# Designing a minibinder against Nitrosopumilus flagellin

The target is flagellin from Nitrosopumilus: VTLAGLEESTSAMKIAGSITAIGCINVNSGCGVVQKINATTIPLKISESGNSINFASDVVSISYITKSIQYNNIYAGAITSEIFRQPVLAFRQADLETDSSFDAFNGANPVNGTIPNETSAFVYWAKRLNSNQVLDMGEHAVLAVAFAENDRPQSQDRINLEIMISSGATMTISRDISNITHEVIDLG

The starting minibinder is: SEADDAEIAAMTLEQLRTALRAYILKLQYPPDDEEAPEIVRAQVAPRTVEELRRSIRFYRRLEREQ

Here is the predicted structure of the unmutated complex.
Amino acid sequence: VTLAGLEESTSAMKIAGSITAIGCINVNSGCGVVQKINATTIPLKISESGNSINFASDVVSISYITKSIQYNNIYAGAITSEIFRQPVLAFRQADLETDSSFDAFNGANPVNGTIPNETSAFVYWAKRLNSNQVLDMGEHAVLAVAFAENDRPQSQDRINLEIMISSGATMTISRDISNITHEVIDLG
Amino acid sequence: SEADDAEIAAMTLEQLRTALRAYILKLQYPPDDEEAPEIVRAQVAPRTVEELRRSIRFYRRLEREQ
Repeated sequence: VTLAGLEESTSAMKIAGSITAIGCINVNSGCGVVQKINATTIPLKISESGNSINFASDVVSISYITKSIQYNNIYAGAITSEIFRQPVLAFRQADLETDSSFDAFNGANPVNGTIPNETSAFVYWAKRLNSNQVLDMGEHAVLAVAFAENDRPQSQDRINLEIMISSGATMTISRDISNITHEVIDLG
Repeated sequence: SEADDAEIAAMTLEQLRTALRAYILKLQYPPDDEEAPEIVRAQVAPRTVEELRRSIRFYRRLEREQ
């Protein structure tokens, strides 16, 4: 058991499957000559022993940290108007959100090759039991992170996200970016 | 659209539920998913009239955009 794996398994919240990246693999997709990651999606659920977690934007922050980037909070908020089983639909709704915290997503859908003007993240539900911003046992949420032009990870980069909730608890997510050869990449 | 909004405003609760279940099944699930109808029924059942209308507007817009 690695320290990273142990840390993830003891949180009230855990990763519910594989973290997926949305790759930009050719110049026609707007990435120039170097392959890049446009977005990641991180499935989340409550651990069996965990308490529900409020994902309202005023009580959650998400830090994004790489070797060259330290953003204290990239979190825009939670989308609860609908469930989404595909990221392309979730990003479509993020584009439609009128809350100014979602302005980075205007005109952007990283699945379709258009990226936000600021690196930003939001949470949506693939399966939910109610319409509130609280992640409950039995629900499936997804943290979607989309990268602005100069923030896009490349092969061999390491990305770190820290989700901080109101209780003071944190969940740290760390992944190395493998070779970017496909538009959909499994980061484990 | 204004005509679309008027149509949605005129729908009964059960008409809204029926329409939304159909949209979710069509646009978010594969057509041969045998468990989806039960899952979708459970997802739609607790929604308020305003939540149902908002979702239907989203799906109608999505279909027009192709």

All structures and outcomes here come from computer prediction and have not been tested in the laboratory.

## The target's loop around Glu82 and Arg85

Is Tyr29→Glu in the starting binder bad news for binding?

Result: Yes, predicted binding suffers badly. Binder Tyr29, in a loop, lies against target Arg85, and with glutamate the model cannot place the binder reliably. An opposite charge apparently cannot replace the broad face of the ring. The starting design remains the parent, meaning the best design so far, on which each new variant is built.

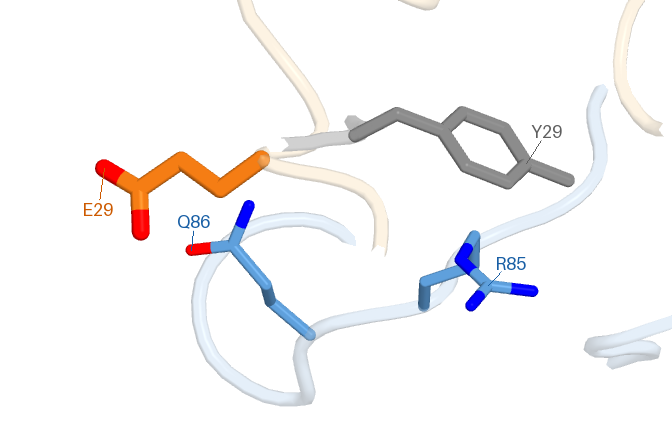
Tyr29→Glu near target Arg85 and Gln86, with the old side chain gray, the new one orange and target residues blue. Each close-up shows one of several predicted models, with close polar atoms joined by dashes; the discussion ignores those that don't recur across predictions.

What does Arg47→Ala + Ser55→His + Tyr59→Arg do to the strength of the complex?

Result: It is predicted to weaken it greatly, leaving no dependable binding arrangement. All three original residues meet target Glu82. Arg47 forms a salt bridge from a binder loop, while in helix 4 Ser55 hydrogen-bonds to it and Tyr59 rests against it. Ser55 also bonds to the backbone of target Ser81. Disturbing this cluster is the likely cause, though no single substitution can be blamed.

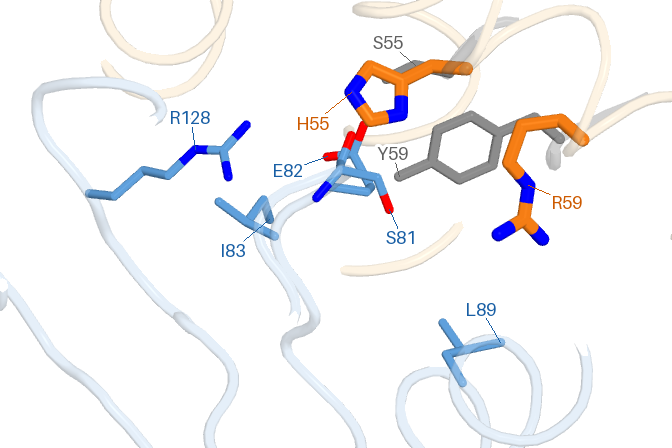
Ser55→His and Tyr59→Arg, laid onto the parent's pose near target Ser81, Glu82 and Ile83.

Is Leu27→Trp + Gln28→Leu + Arg47→Lys worth synthesizing for tighter binding?

Result: No, it is predicted to bind far worse, and its position on the target becomes uncertain. In binder helix 2, Leu27 only grazes target Gln86 and Leu89, but Gln28 hydrogen-bonds to the backbone of target Ile83 and Arg85, which a leucine side chain cannot do. Added bulk at 27, or lysine's shorter reach toward target Glu82, could also contribute.

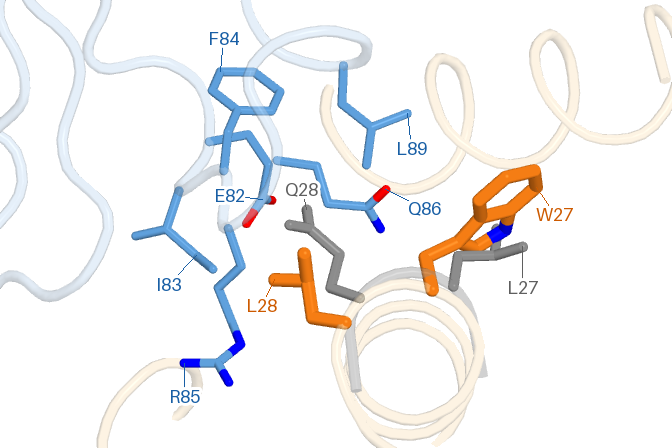
Leu27→Trp and Gln28→Leu, laid onto the parent's pose beside target residues Glu82 to Gln86 and Leu89.

## The target's helix and the flanking arginines

How would you characterise the effect of Phe58→Ala on binding?

Result: It is strongly unfavourable in the prediction, with no trustworthy complex. Phe58, in binder helix 4, nestles against target Phe84, Gln93 and Leu96, spanning the target's loop and helix. Alanine's methyl group probably leaves this largely hydrophobic patch uncovered.

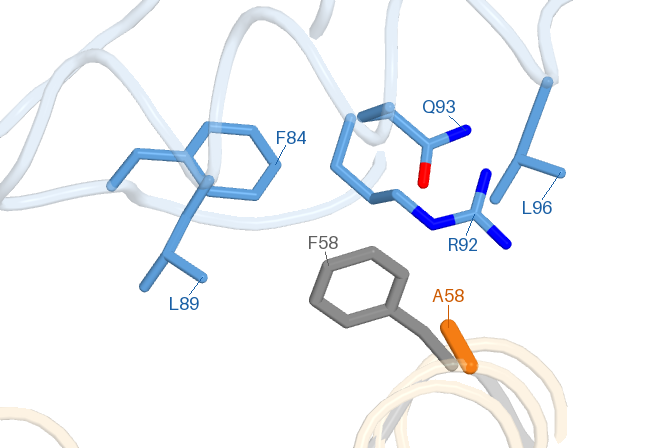
Phe58→Ala, laid onto the parent's pose among target Phe84, Leu89, Arg92, Gln93 and Leu96.

Does Tyr29→Val spell trouble for binding?

Result: Yes, predicted binding drops sharply and the binder has no settled placement. Valine is hydrophobic, but short and branched. Since glutamate also fails here, target Arg85 seems to favor a large, flat neighbour, as fits arginine's tendency to stack on aromatic rings.

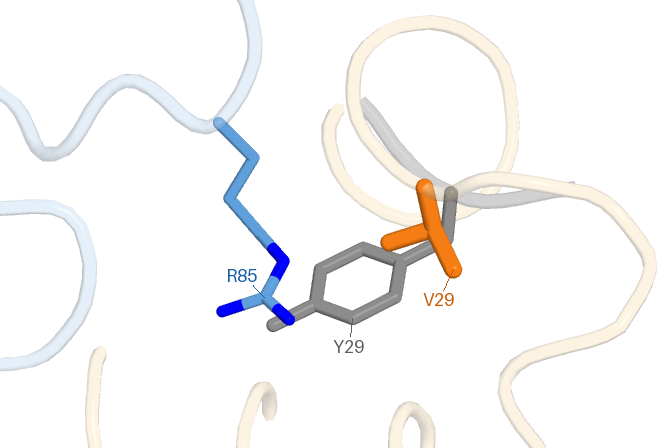
Tyr29→Val beside target Arg85.

What happens to the strength of the complex with Leu20→Met + Gln43→Glu + Glu65→Arg?

Result: The modelled complex is much weaker and loses its defined arrangement. Binder Leu20, in helix 2, only brushes target Glu82, and Gln43, in helix 3, touches target Ile83. Glu65, in helix 4, forms a salt bridge with target Arg92, so arginine there would turn attraction into repulsion. That is a plausible cause, but this variant cannot separate the three substitutions.

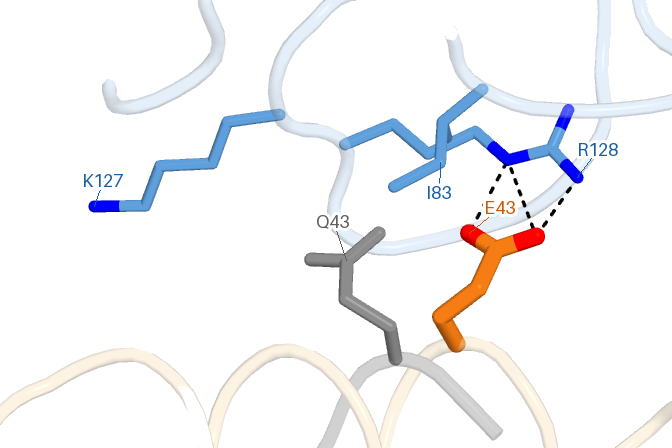
Gln43→Glu near target Ile83, Lys127 and Arg128.

Would Glu65→Gln be worth making if the goal is tighter binding?

Result: No, it is expected to bind far worse, with no reliable docking. Glutamine keeps roughly the size of binder Glu65 but lacks the charge that pairs with target Arg92. The charge therefore seems essential, perhaps also because it offsets binder Arg61, which sits close to the same arginine.

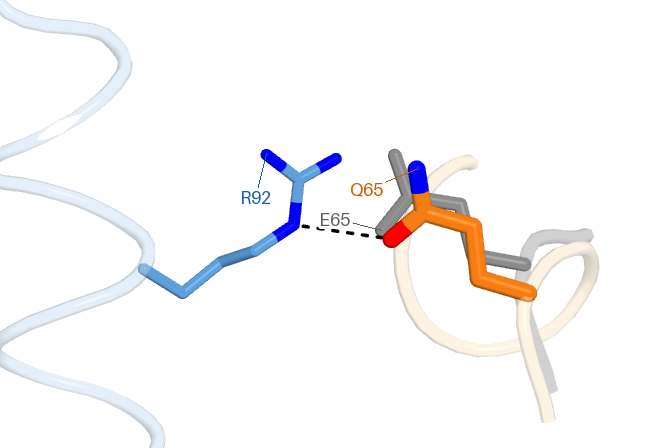
Glu65→Gln opposite target Arg92.

## Binder helices 2, 3 and 4

How does Ile39→Glu affect binding to the target?

Result: Favourably, as predicted binding improves. Neither residue at this position in binder helix 3 touches the target consistently, so direct contacts do not explain the gain. Longer-range attraction to nearby target Lys127 is one possibility. This variant becomes the parent.

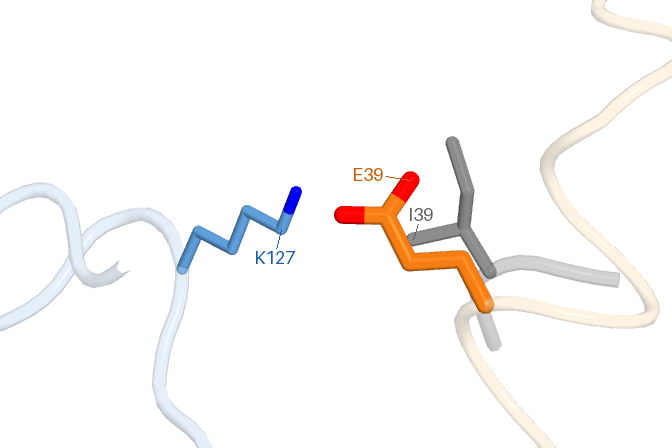
Ile39→Glu with target Lys127.

Is Gln28→Asp + Glu51→Tyr + Phe58→Leu bad news for binding?

Result: Yes, predicted binding suffers heavily, and no convincing complex emerges. Aspartate lacks the amide with which binder Gln28 can donate hydrogen bonds to the target's backbone. Leucine offers less surface than Phe58 to target Phe84, Gln93 and Leu96. Glu51, in binder helix 4, has only a faint contact with target Ser131 in this parent. The first and last substitutions are the likelier culprits, but neither is isolated here.

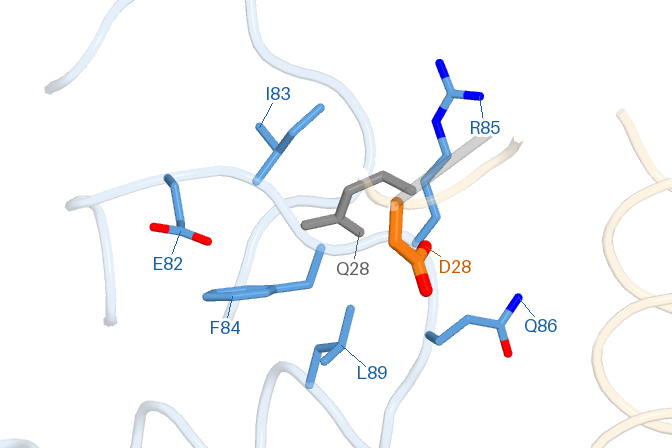
Gln28→Asp beside target residues Glu82 to Gln86 and Leu89.

What does Tyr59→Arg alone do to the strength of the complex?

Result: It is predicted to weaken it severely, leaving the binder's position unresolved. Binder Tyr59 rests on target Glu82, and arginine might seem a natural partner for that acid. But binder Arg47 already pairs with it, so a second positive charge may add little while the ring's fit is lost.

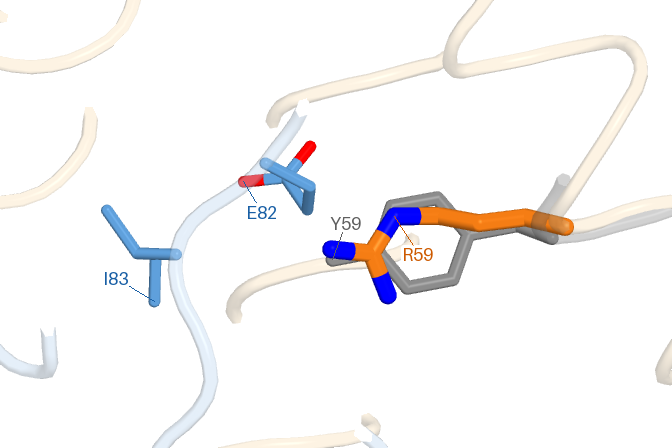
Tyr59→Arg, laid onto the parent's pose near target Glu82 and Ile83.

Is Tyr59→Phe worth synthesizing for tighter binding?

Result: No, it is predicted to bind far worse, again without a dependable placement. Phenylalanine keeps the ring and removes only the hydroxyl. Together with the arginine variant, this suggests that the site needs both the ring and its polar tip. The only contact seen for binder Tyr59 is packing against target Glu82, which does not explain so large a loss.

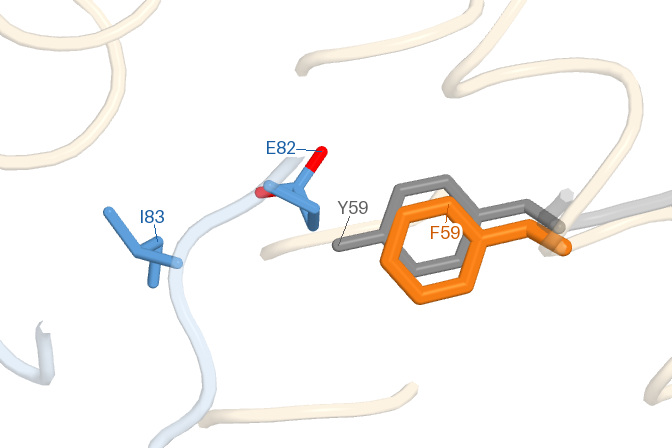
Tyr59→Phe near target Glu82 and Ile83.

How would you describe the effect of Lys26→Arg on binding?

Result: It is neutral, with predicted binding about the same. This position in binder helix 2 has no lasting target contact with either residue, and the positive charge is preserved. The parent keeps Lys26.

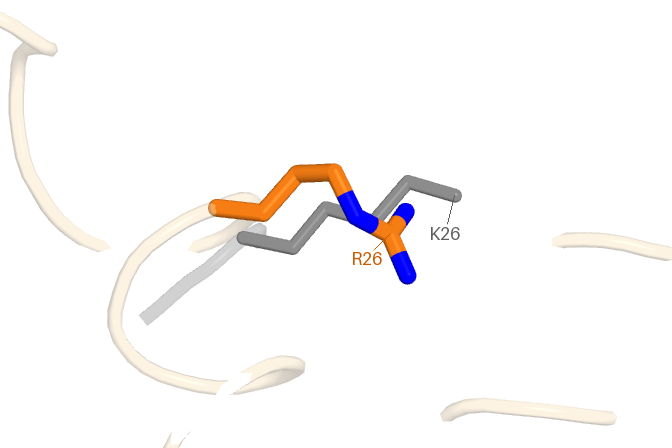
Lys26→Arg, with no target residue close enough to be drawn.

Does Ile56→Leu hurt binding?

Result: No, predicted binding rises. Neither side chain at this position in binder helix 4 stays in touch with the target, and binder Leu62 even loses its contact with target Leu89, so the contacts do not account for the gain. Leucine generally suits helices better than isoleucine and may steady the one carrying Ser55, Phe58 and Tyr59. The new parent has both Glu39 and Leu56.

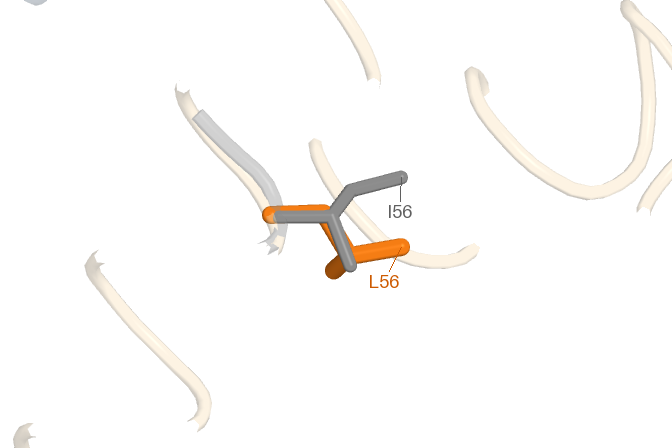
Ile56→Leu, with no target residue close enough to be drawn.

## Around the target's Arg128 and Arg85

What does Thr12→Ser + Gln43→Glu + Ala45→Glu do to the strength of the complex?

Result: It is predicted to strengthen it. Binder positions 12, in a loop, and 45, in helix 3, make no steady target contact before or after. In this parent, Gln43 only skims target Ile83, Lys127 and Arg128. Glu43 packs against Ile83 and Arg128 and forms a salt bridge with the latter, despite lying near the like-charged target Glu82. Binder Gln28 also trades packing on target Ile83 for Phe84.

The salt bridge is an appealing explanation, though the credit belongs to the group. Gln43→Glu also appeared in the poorly scoring variant with Glu65→Arg, showing that a failed combination need not condemn each member. All three substitutions pass into the parent.

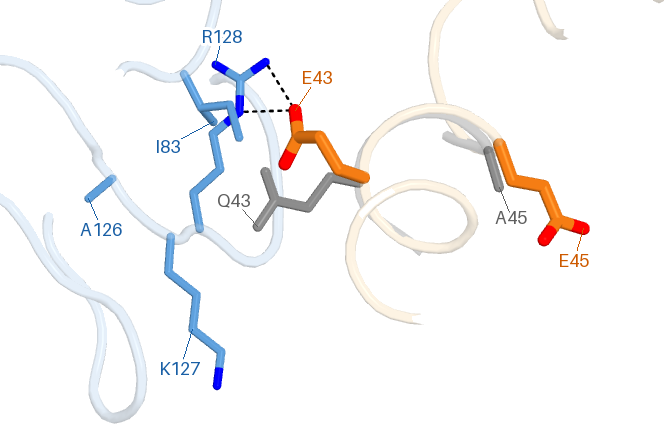
Gln43→Glu and Ala45→Glu near target Ile83, Ala126, Lys127 and Arg128.

Is Gln28→Ile a variant worth making for tighter binding?

Result: No, it is expected to bind far worse, and the model finds no firm position for it. Binder Gln28 packs against target Phe84, Arg85 and Leu89, which might seem to invite a hydrophobic residue. However, isoleucine's side chain cannot hydrogen-bond to the backbone of target Ile83 and Arg85, and its branched shape may also fit poorly.

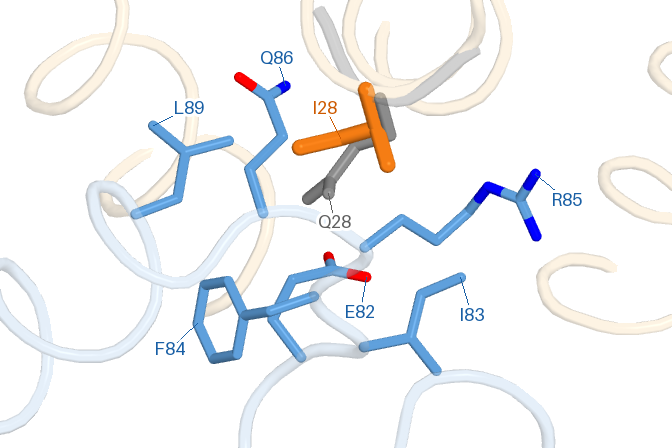
Gln28→Ile, laid onto the parent's pose beside target residues Glu82 to Gln86 and Leu89.

How would you characterise the effect of Glu43→Arg on binding?

Result: It is highly unfavourable, and the predicted complex is no longer reliable. The reversal removes the salt bridge to target Arg128 and puts a bulkier, positive side chain beside it. Any attraction to target Glu82 apparently fails to compensate. Neutral glutamine was tolerated at this binder position, so repulsion or crowding probably adds to the loss.

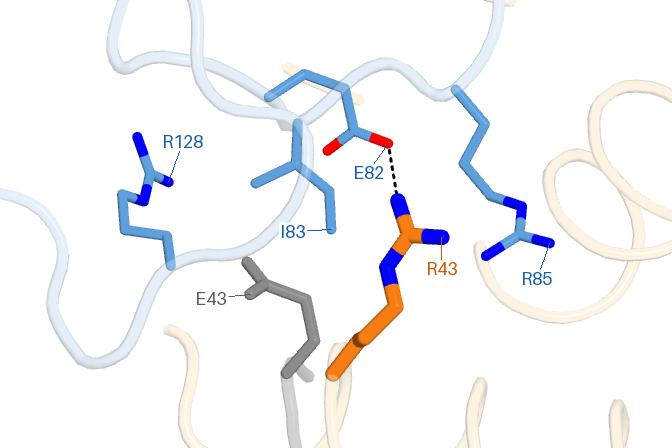
Glu43→Arg among target Glu82, Ile83, Arg85 and Arg128.

Is Leu27→Met bad news for binding?

Result: No, it is neutral news, as predicted binding hardly changes. Binder residue 27 hydrogen-bonds to target Gln86 through its own backbone, and methionine preserves that bond. A similarly sized hydrophobic side chain seems to serve equally well. The parent keeps Leu27.

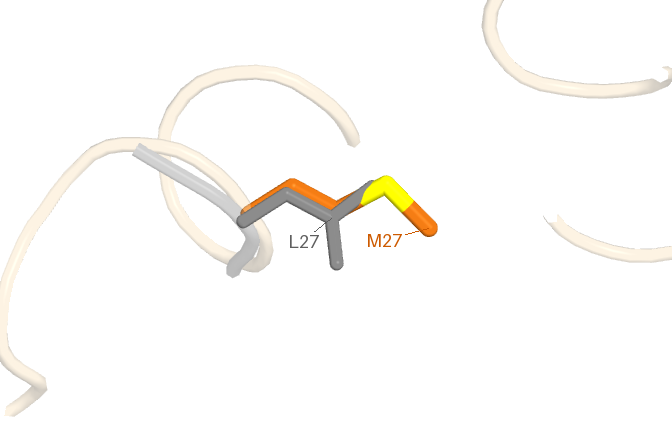
Leu27→Met, with no target residue close enough to be drawn.

What does Gln28→Asn do to the strength of the complex?

Result: Nothing notable, according to the prediction. The shorter amide still packs on target Arg85 and hydrogen-bonds to its backbone. It gives up the bond to target Ile83, the packing on Phe84 and Leu89, and the bond from its own backbone to Arg85. Binder Leu27 also loses its bond to target Gln86.

Every variant lacking an amide at 28 fares badly, whether with isoleucine alone or with leucine or aspartate in combination. This suggests that the amide's bond to the Arg85 backbone matters most. The parent keeps Gln28.

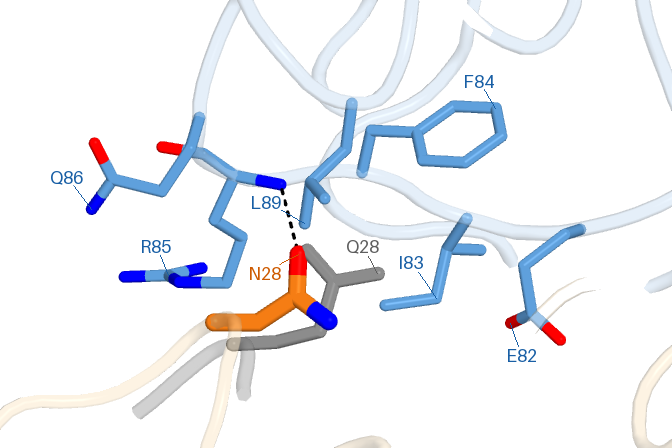
Gln28→Asn beside target residues Glu82 to Gln86 and Leu89.

## What this target wants from a binder

The best design carries Thr12→Ser + Ile39→Glu + Gln43→Glu + Ala45→Glu + Ile56→Leu. It is predicted to bind far better than the starting design, with a confidently modelled interface.

Its sequence is: SEADDAEIAAMSLEQLRTALRAYILKLQYPPDDEEAPEEVRAEVEPRTVEELRRSLRFYRRLEREQ

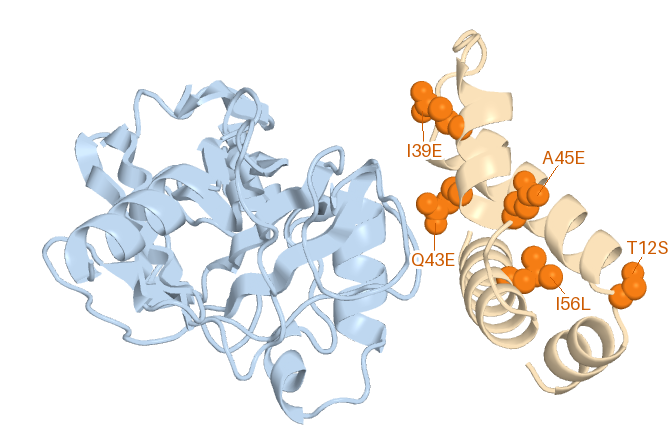
The final complex, with the target pale blue, the binder pale orange and side chains that differ from the start as orange spheres.

Along the target's loop from Ser81 to Gln86, the predictions favor an amide at binder position 28, glutamine or asparagine, to bond with the backbone, and tyrosine at 29 to lie against Arg85. Target Glu82 is met by binder Tyr59, for which even phenylalanine is a poor substitute, and by Arg47 and Ser55, which were changed only in combinations.

At the target's helix, they favor the large ring of binder Phe58 against Arg92, Gln93, Leu96 and the neighbouring Phe84, with a negative charge at binder 65 to pair with Arg92. Beside target Arg128, the best design has glutamate at binder 43. Outside the direct contacts, Glu39 and Leu56 each improve predicted binding, while conservative swaps at 26 and 27 make little difference.

The predictions argue against shrinking the binder's aromatic residues, removing the hydroxyl at 59 or the amide at 28, neutralising Glu65, and placing a positive charge at 43. A nearby opposite charge on the target is not, by itself, a reason to replace a well-fitted ring.